# An antibody Fv against ribosomal protein bL17

The starting design was an antibody Fv set against a largely helical face of large ribosomal subunit protein bL17, from an unclassified Chloroflexota bacterium. Nothing was tested at the bench: all structures and effects on binding are model predictions.

Target: MKHKIQRRRFDMPTSQRMAMLRNLTTDVLKYGYVKTTEARAKELRRLVDRMITLGKKDNYESKKKASGFIYDKNTVKKLFIEIAPKYSDRNGGYTRVIKLPNRKGDDSKMARIELV

Starting design: VH: EVQLQESGPSLVKPSQTLSLTCSVTGDSGTKAKWSWIRKFPGNKLEYMGYIIYDGDTNYHPSLKSRISITRDTSKNQYYLQLNSVTTEDTATYYCARISRGYWGQGTSVTVSS VL: DIVLTQSPATLSVTPGDSVSLSCRASQSVGFFYHWYQQKSHESPRLLIKYADFKESGIPSRFSGSGSGTDFTLSINSVETEDFGMYFCQQILDSLYTFGGGTKLEIK

Folding the sequences together gives this model.
Amino acid sequence: MKHKIQRRRFDMPTSQRMAMLRNLTTDVLKYGYVKTTEARAKELRRLVDRMITLGKKDNYESKKKASGFIYDKNTVKKLFIEIAPKYSDRNGGYTRVIKLPNRKGDDSKMARIELV
Amino acid sequence: EVQLQESGPSLVKPSQTLSLTCSVTGDSGTKAKWSWIRKFPGNKLEYMGYIIYDGDTNYHPSLKSRISITRDTSKNQYYLQLNSVTTEDTATYYCARISRGYWGQGTSVTVSS
Amino acid sequence: DIVLTQSPATLSVTPGDSVSLSCRASQSVGFFYHWYQQKSHESPRLLIKYADFKESGIPSRFSGSGSGTDFTLSINSVETEDFGMYFCQQILDSLYTFGGGTKLEIK
Repeated sequence: MKHKIQRRRFDMPTSQRMAMLRNLTTDVLKYGYVKTTEARAKELRRLVDRMITLGKKDNYESKKKASGFIYDKNTVKKLFIEIAPKYSDRNGGYTRVIKLPNRKGDDSKMARIELV
Repeated sequence: EVQLQESGPSLVKPSQTLSLTCSVTGDSGTKAKWSWIRKFPGNKLEYMGYIIYDGDTNYHPSLKSRISITRDTSKNQYYLQLNSVTTEDTATYYCARISRGYWGQGTSVTVSS
Repeated sequence: DIVLTQSPATLSVTPGDSVSLSCRASQSVGFFYHWYQQKSHESPRLLIKYADFKESGIPSRFSGSGSGTDFTLSINSVETEDFGMYFCQQILDSLYTFGGGTKLEIK
């Protein structure tokens, strides 16, 4: 019997998962949306909401946390200048998740997460 | 759009309390810092302190014993009190929302006998 | 306390000159700083926010650069309406301190 090469892991190590989530969160803030798996999109809602909440606050700790999480410095600026001010009168619910057709290769449930 | 307007006396005697009002119209940003700044003769700017919607304040250390910033959220007004003024408190006083770059016109206050 | 030191205190130039105004912070503020212009008898005017993001209506001759502790405001080909005071301001810490200012004046 041939040994099938399984994916090296079915769970991501914590540090790799956070790096992926930080990249996707940065992309949502930078581009306004990302297409990803439905499971990841649901997780991204919390992270994007947290970043926008930090961007609405005008204190040192919030600026430090946002700058430490978002990789792209220009995206941090955009968060404070443009994105967060748009939501000054709203508490939470800054994104929507839109189901997409399943991905052809592996039939994964796909979604688009976007800023509202 | 947000507009800020300072009001209060233009002349205050030494040892009295300076009281100024900032009236805000337009944007109702509830998490904003509403700041007081003054400009001395000679063009030096001093950040005096701020208040946020929930009432938390922060004051410049040199003013901490004499300054009070309060608000009335129903009127969208912010108040500066500076106790025991001297002639060195003569300045133009501004209210501002610094992170957005919104400034009032300023009000000139002279402290003199 | 984050202290901002501006230099020079006064800069005398002829219209058409290009200039650089310096601001140095006592500790890093990253890109959390603004540049203001203030002309006589006017409120401060926000020029550039967050190091290099030009405010709406600000002429293209103005630009900002630097992050951390050393910042520069550049004015290419100074015009007569540009004379006045220029302030840097850190917005990282809660007591948004100002630099001492640079006076841009006609030679």

Residues are numbered sequentially along each chain, not by an antibody scheme. The light chain covered the helices, with light-chain F31, F32, Y50 and F53 lying across target K63, K73, V76, K77, F80 and I81, and light-chain D52 forming a salt bridge to target K77. Heavy-chain K33 and S99 and light-chain Y96 hydrogen-bonded to D58, in a target loop. Each variant was compared with its parent, the best design up to that point.

## Around the target's loops

The first variant was heavy-chain I98K + S99R, in CDR-H3. I98 had no steady contact, while S99 hydrogen-bonded to target D58. The variant ranked higher and became the parent. K98 rested against target D58, and R99 formed a salt bridge with it while hydrogen-bonding to the backbone of target G55, K56 and F80. Arginine's reach and multiple donors probably suited this acidic spot, though neither substitution was tried alone.

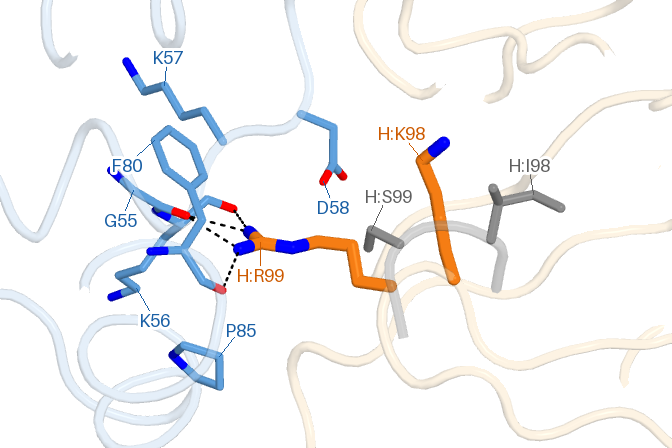
Heavy-chain I98K + S99R near target G55, K56, D58 and F80, with old side chains gray, new ones orange and target residues blue. These views use one predicted model apiece and draw its polar contacts as dashes; the discussion ignores those that don't recur across predictions.

Light-chain S94D changed a CDR-L3 serine that lay against target D58. The modelled interaction got stronger, and the substitution was kept. The aspartate contacted target N59 and hydrogen-bonded to the backbone of target Y60, while heavy-chain K33 moved a backbone bond from target K56 to K57. A carboxylate is a good acceptor for a backbone amide, which may explain the gain.

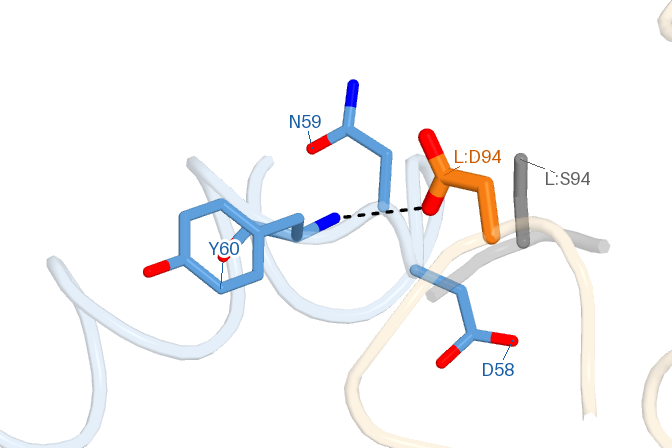
Light-chain S94D with target D58, N59 and Y60.

Heavy-chain K31L was paired with light-chain L95S. The lysine only grazed target S88 and N91, and the leucine had no steady contact. This variant scored far below the parent. Heavy-chain L31 settled against target S88, D89 and R90, but heavy-chain T30 lost its hydrogen bond to target D89, and light-chain D94 left target N59. Light-chain S95 made no lasting contact, so any harm from it was probably indirect, perhaps through the shape of CDR-L3.

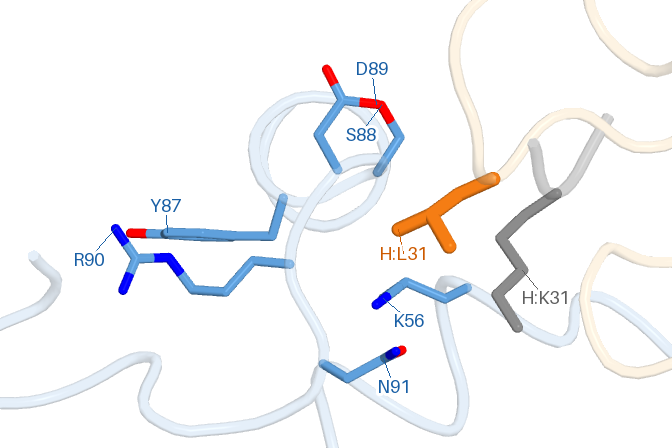
Heavy-chain K31L beside target S88, D89, R90 and N91.

## The helical face under CDR-L1

Light-chain F31D + K54L replaced a ring lying on target K73, V76 and K77, along with a lysine that had no steady contact. The result was expected to be a weaker binder. D31 formed salt bridges with both target lysines but lost target V76, and L54 stayed clear of the target. Exposed ion pairs may have been poor compensation for a ring covering valine and the hydrocarbon stems of lysines.

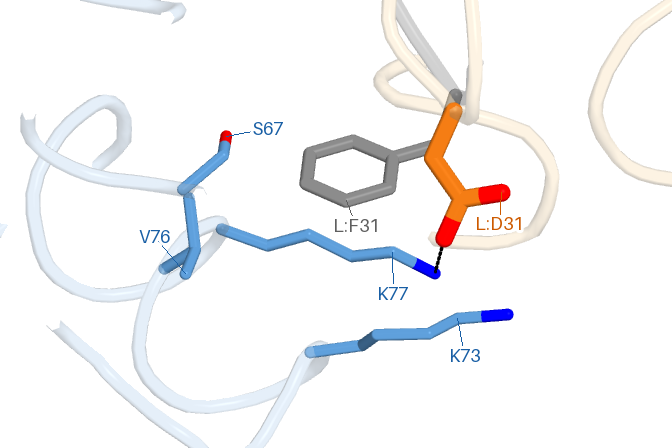
Light-chain F31D with target K73, V76 and K77.

Light-chain F31Y + D52Q altered the same ring and the aspartate paired with target K77. It ranked far lower. No reliable pose emerged, so the new contacts could not be read. Glutamine cannot form the salt bridge, but the tyrosine's added hydroxyl could also have mattered.

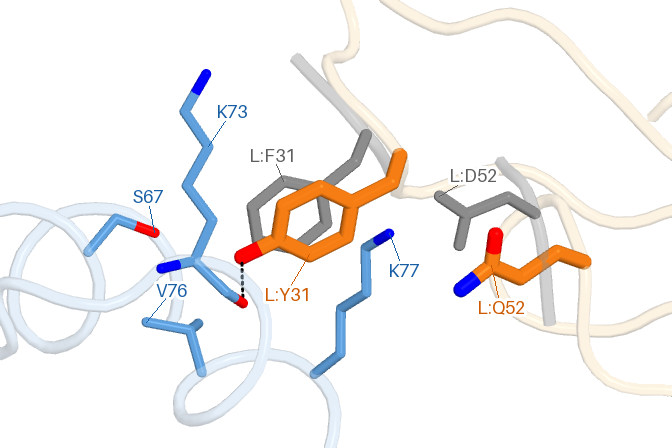
Light-chain F31Y + D52Q near target K73, V76 and K77.

Heavy-chain T30V + light-chain F32V exchanged a threonine bonded to target D89 and a ring resting on target K63 and F80. The modelled interaction became much weaker. The binder could not be placed with confidence. Valine offers neither a hydroxyl nor a broad flat surface, and either loss might have contributed.

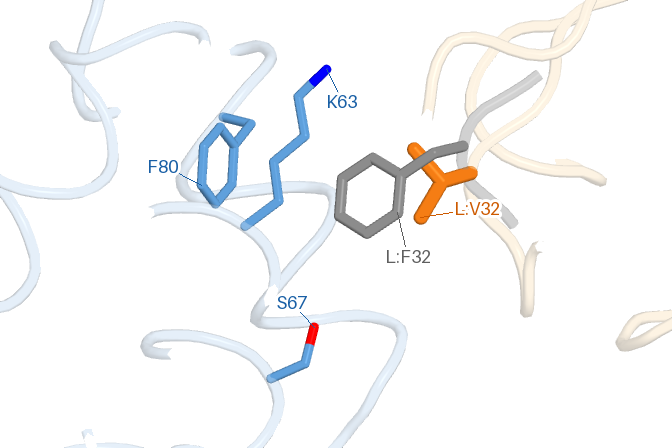
Light-chain F32V near target K63, S67 and F80.

## CDR-L3 and CDR-H3

Light-chain I91V + L92V shortened two neighbours: I91 bonded through its backbone to target K63, and L92 lay on target Y60. The pair scored far below the parent. Both valines kept those contacts, but light-chain D94 lost its bond to target Y60, and heavy-chain R99 its bond to target K56. The smaller side chains may have supported the loop less well.

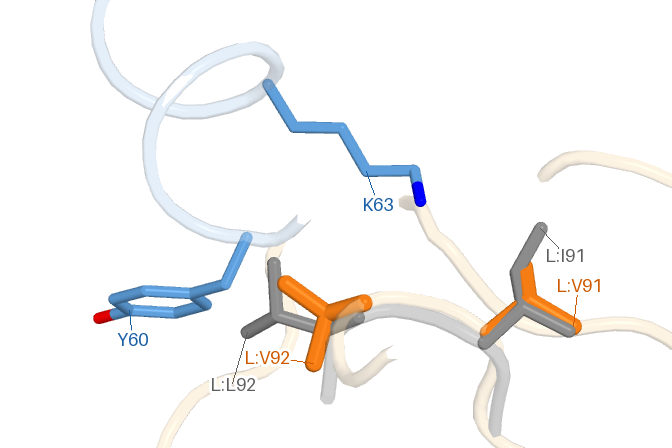
Light-chain I91V + L92V with target Y60 and K63.

Heavy-chain R99V came with light-chain Y96K. The arginine engaged target G55, K56, D58, F80 and P85, whereas the tyrosine by now only brushed target D58. The variant ranked lower. Heavy-chain V99 had no steady contact. Light-chain K96 and heavy-chain K98 both formed salt bridges with target D58, though the former also sat near the like-charged target K63. Pairing with the acid apparently did not replace the arginine's wider network.

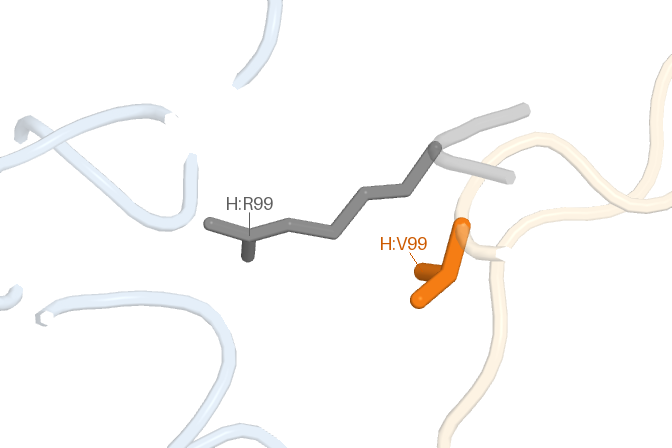
Heavy-chain R99V, with the old binder laid onto the new pose and no target residue close enough to draw.

## Around target K77 and I81

Light-chain F31W + D52A changed the ring on target K73, V76 and K77 and the acid bridging to target K77. This was expected to be a much weaker binder. Again the model found no dependable pose. Both variants that removed light-chain D52 ended this way, suggesting that its salt bridge mattered, but both also enlarged the ring at light-chain position 31.

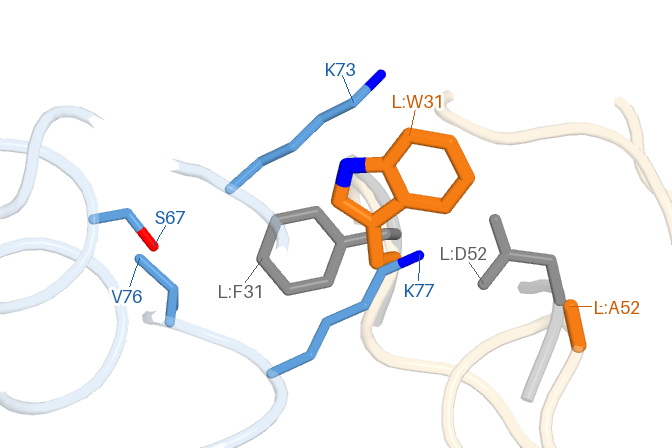
Light-chain F31W + D52A near target K73, V76 and K77.

Heavy-chain K31L returned, now with light-chain F53V. The lysine skimmed target S88 and N91, and the phenylalanine lay on target I81. This variant scored above the parent and replaced it. Light-chain V53 still met target I81, heavy-chain L31 only grazed target K56 and S88, and heavy-chain R99 lost its bond to target K56. The contacts do not explain the gain. Since heavy-chain K31L was acceptable here, suspicion for the earlier drop shifted toward light-chain L95S.

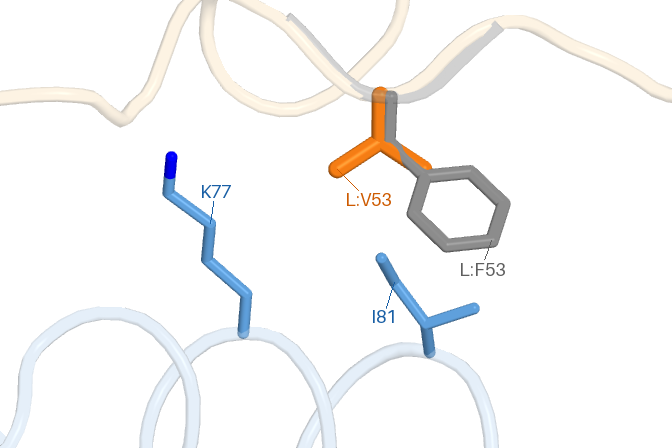
Light-chain F53V with target K77 and I81.

Light-chain F31D was then made alone, removing the ring from target K73, V76 and K77. The modelled interaction got much weaker. The aspartate contacted only target K77, forming a salt bridge. With no second substitution to blame, this supported the inference that the patch favored nonpolar coverage over another charge.

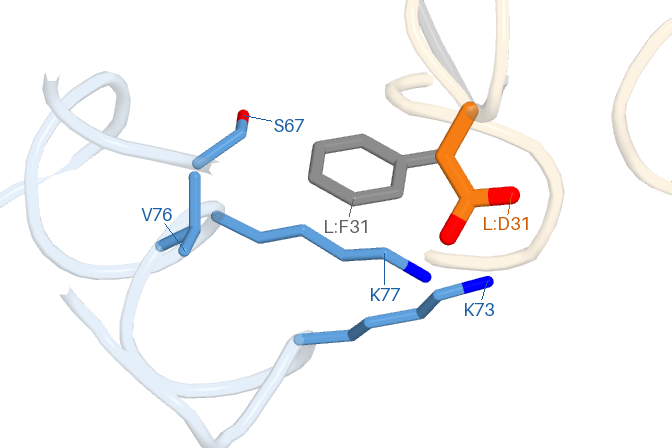
Light-chain F31D on its own, near target K73, V76 and K77.

## Near target K63 and the edges of the site

Light-chain I91T changed the residue whose backbone bonded to target K63. It ranked lower. That bond survived, so the contacts offered no explanation. Valine here had also been part of a lower-ranking variant, and isoleucine's nonpolar bulk may have helped hold the loop in place.

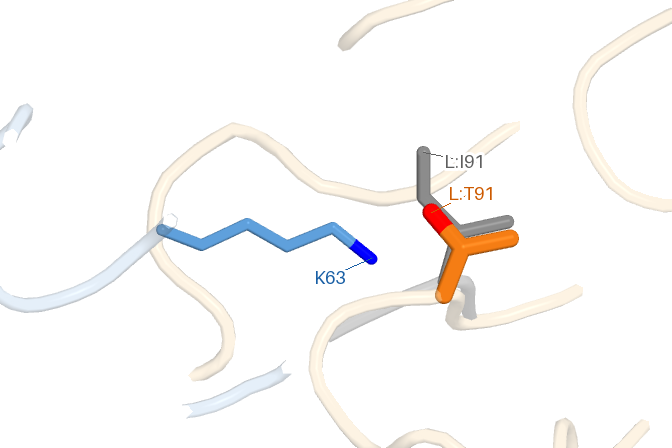
Light-chain I91T with target K63.

Heavy-chain A32F enlarged a CDR-H1 residue that had no steady contact. The variant scored about level with the parent and was not kept. The ring did not engage the target either, although heavy-chain L31 moved onto target S88. The added bulk seemed to have nothing to act on.

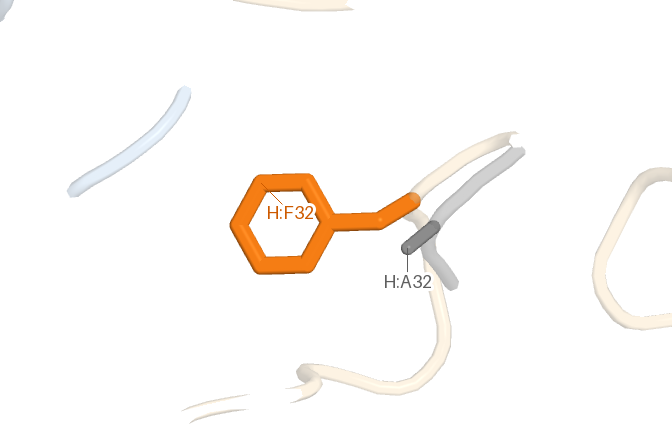
Heavy-chain A32F, with no target residue close enough to draw.

Light-chain F31D + L92F replaced the ring on target K73, V76 and K77 and the leucine on target Y60. The design was expected to be a far weaker binder. D31 bridged both target lysines, F92 stayed on target Y60, and heavy-chain R99 lost contact with target P85. F31D alone had caused a large drop, so little could be concluded about L92F beyond its failure to rescue it.

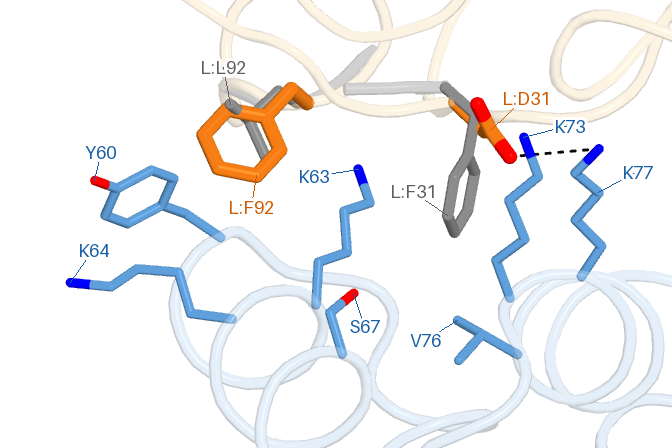
Light-chain F31D + L92F with target Y60, K73, V76 and K77.

Heavy-chain I52S changed a CDR-H2 residue with no lasting contact. The ranking hardly moved, and the parent stayed. The serine also remained off the target, while heavy-chain L31 again leaned onto target S88. This position probably contributed little.

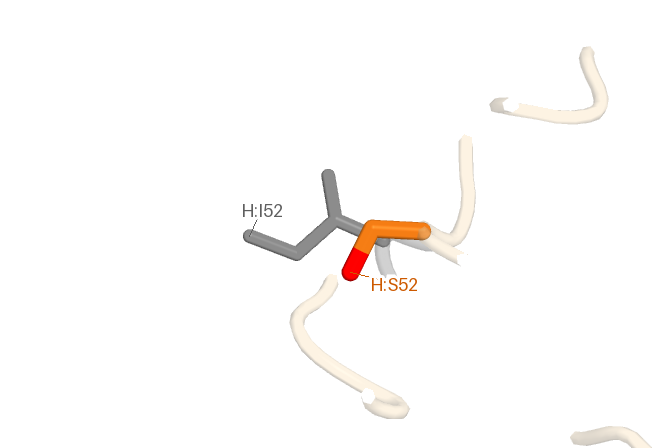
Heavy-chain I52S, with no target residue near enough to be shown.

Heavy-chain D54E + light-chain G30L altered two residues without steady target contacts. The variant ranked far lower. Heavy-chain E54 stayed away from the target and light-chain L30 just reached target S67, which does not account for the drop. Glycine allows backbone angles that leucine disfavors, so a distorted CDR-L1 is one untested possibility.

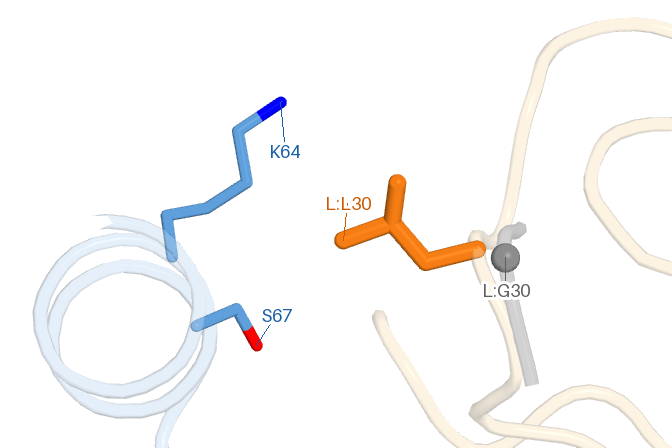
Light-chain G30L near target K64 and S67.

## What the target wants from a binder

The best design carried heavy-chain K31L + I98K + S99R and light-chain F53V + S94D. It ranked far higher than the start, with a confidently predicted interface.

Final design: VH: EVQLQESGPSLVKPSQTLSLTCSVTGDSGTLAKWSWIRKFPGNKLEYMGYIIYDGDTNYHPSLKSRISITRDTSKNQYYLQLNSVTTEDTATYYCARKRRGYWGQGTSVTVSS VL: DIVLTQSPATLSVTPGDSVSLSCRASQSVGFFYHWYQQKSHESPRLLIKYADVKESGIPSRFSGSGSGTDFTLSINSVETEDFGMYFCQQILDDLYTFGGGTKLEIK

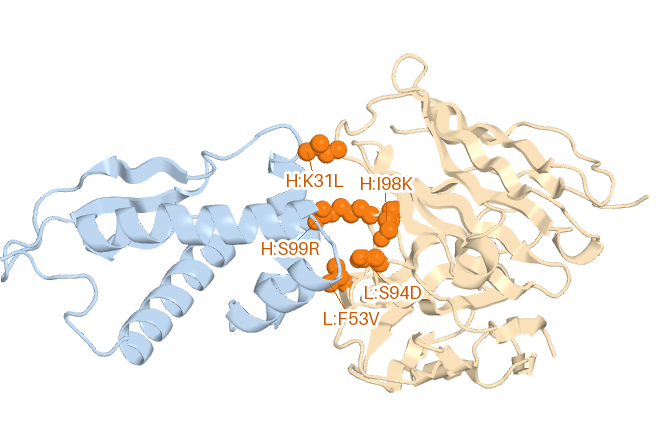
The final complex, with the target pale blue, the binder pale orange and the side chains that differ from the start as orange spheres.

On the helical face, the predictions favor nonpolar coverage: light-chain F31 over target K73, V76 and K77, with light-chain F32 and Y50 on target F80. Light-chain D52 supplies a salt bridge to target K77, and valine at light-chain 53 appears sufficient against target I81. Of these positions, only F31 was tested alone.

Around the target's D58 loop, they favor polar side chains that reach the backbone. Heavy-chain R99, introduced with K98, bonds to target G55 and F80, heavy-chain K33 to target K57, and light-chain D94 to target Y60. Nearby, they favor keeping the larger aliphatic residues, light-chain I91 and L92.

The clearest things to avoid are aspartate at light-chain 31, despite the surrounding target lysines, and threonine at light-chain 91. Paired substitutions also argue, less firmly, against losing heavy-chain R99 or light-chain G30, F32, D52 or L95. The substitutions at heavy-chain 32 and 52, away from the target, made little predicted difference.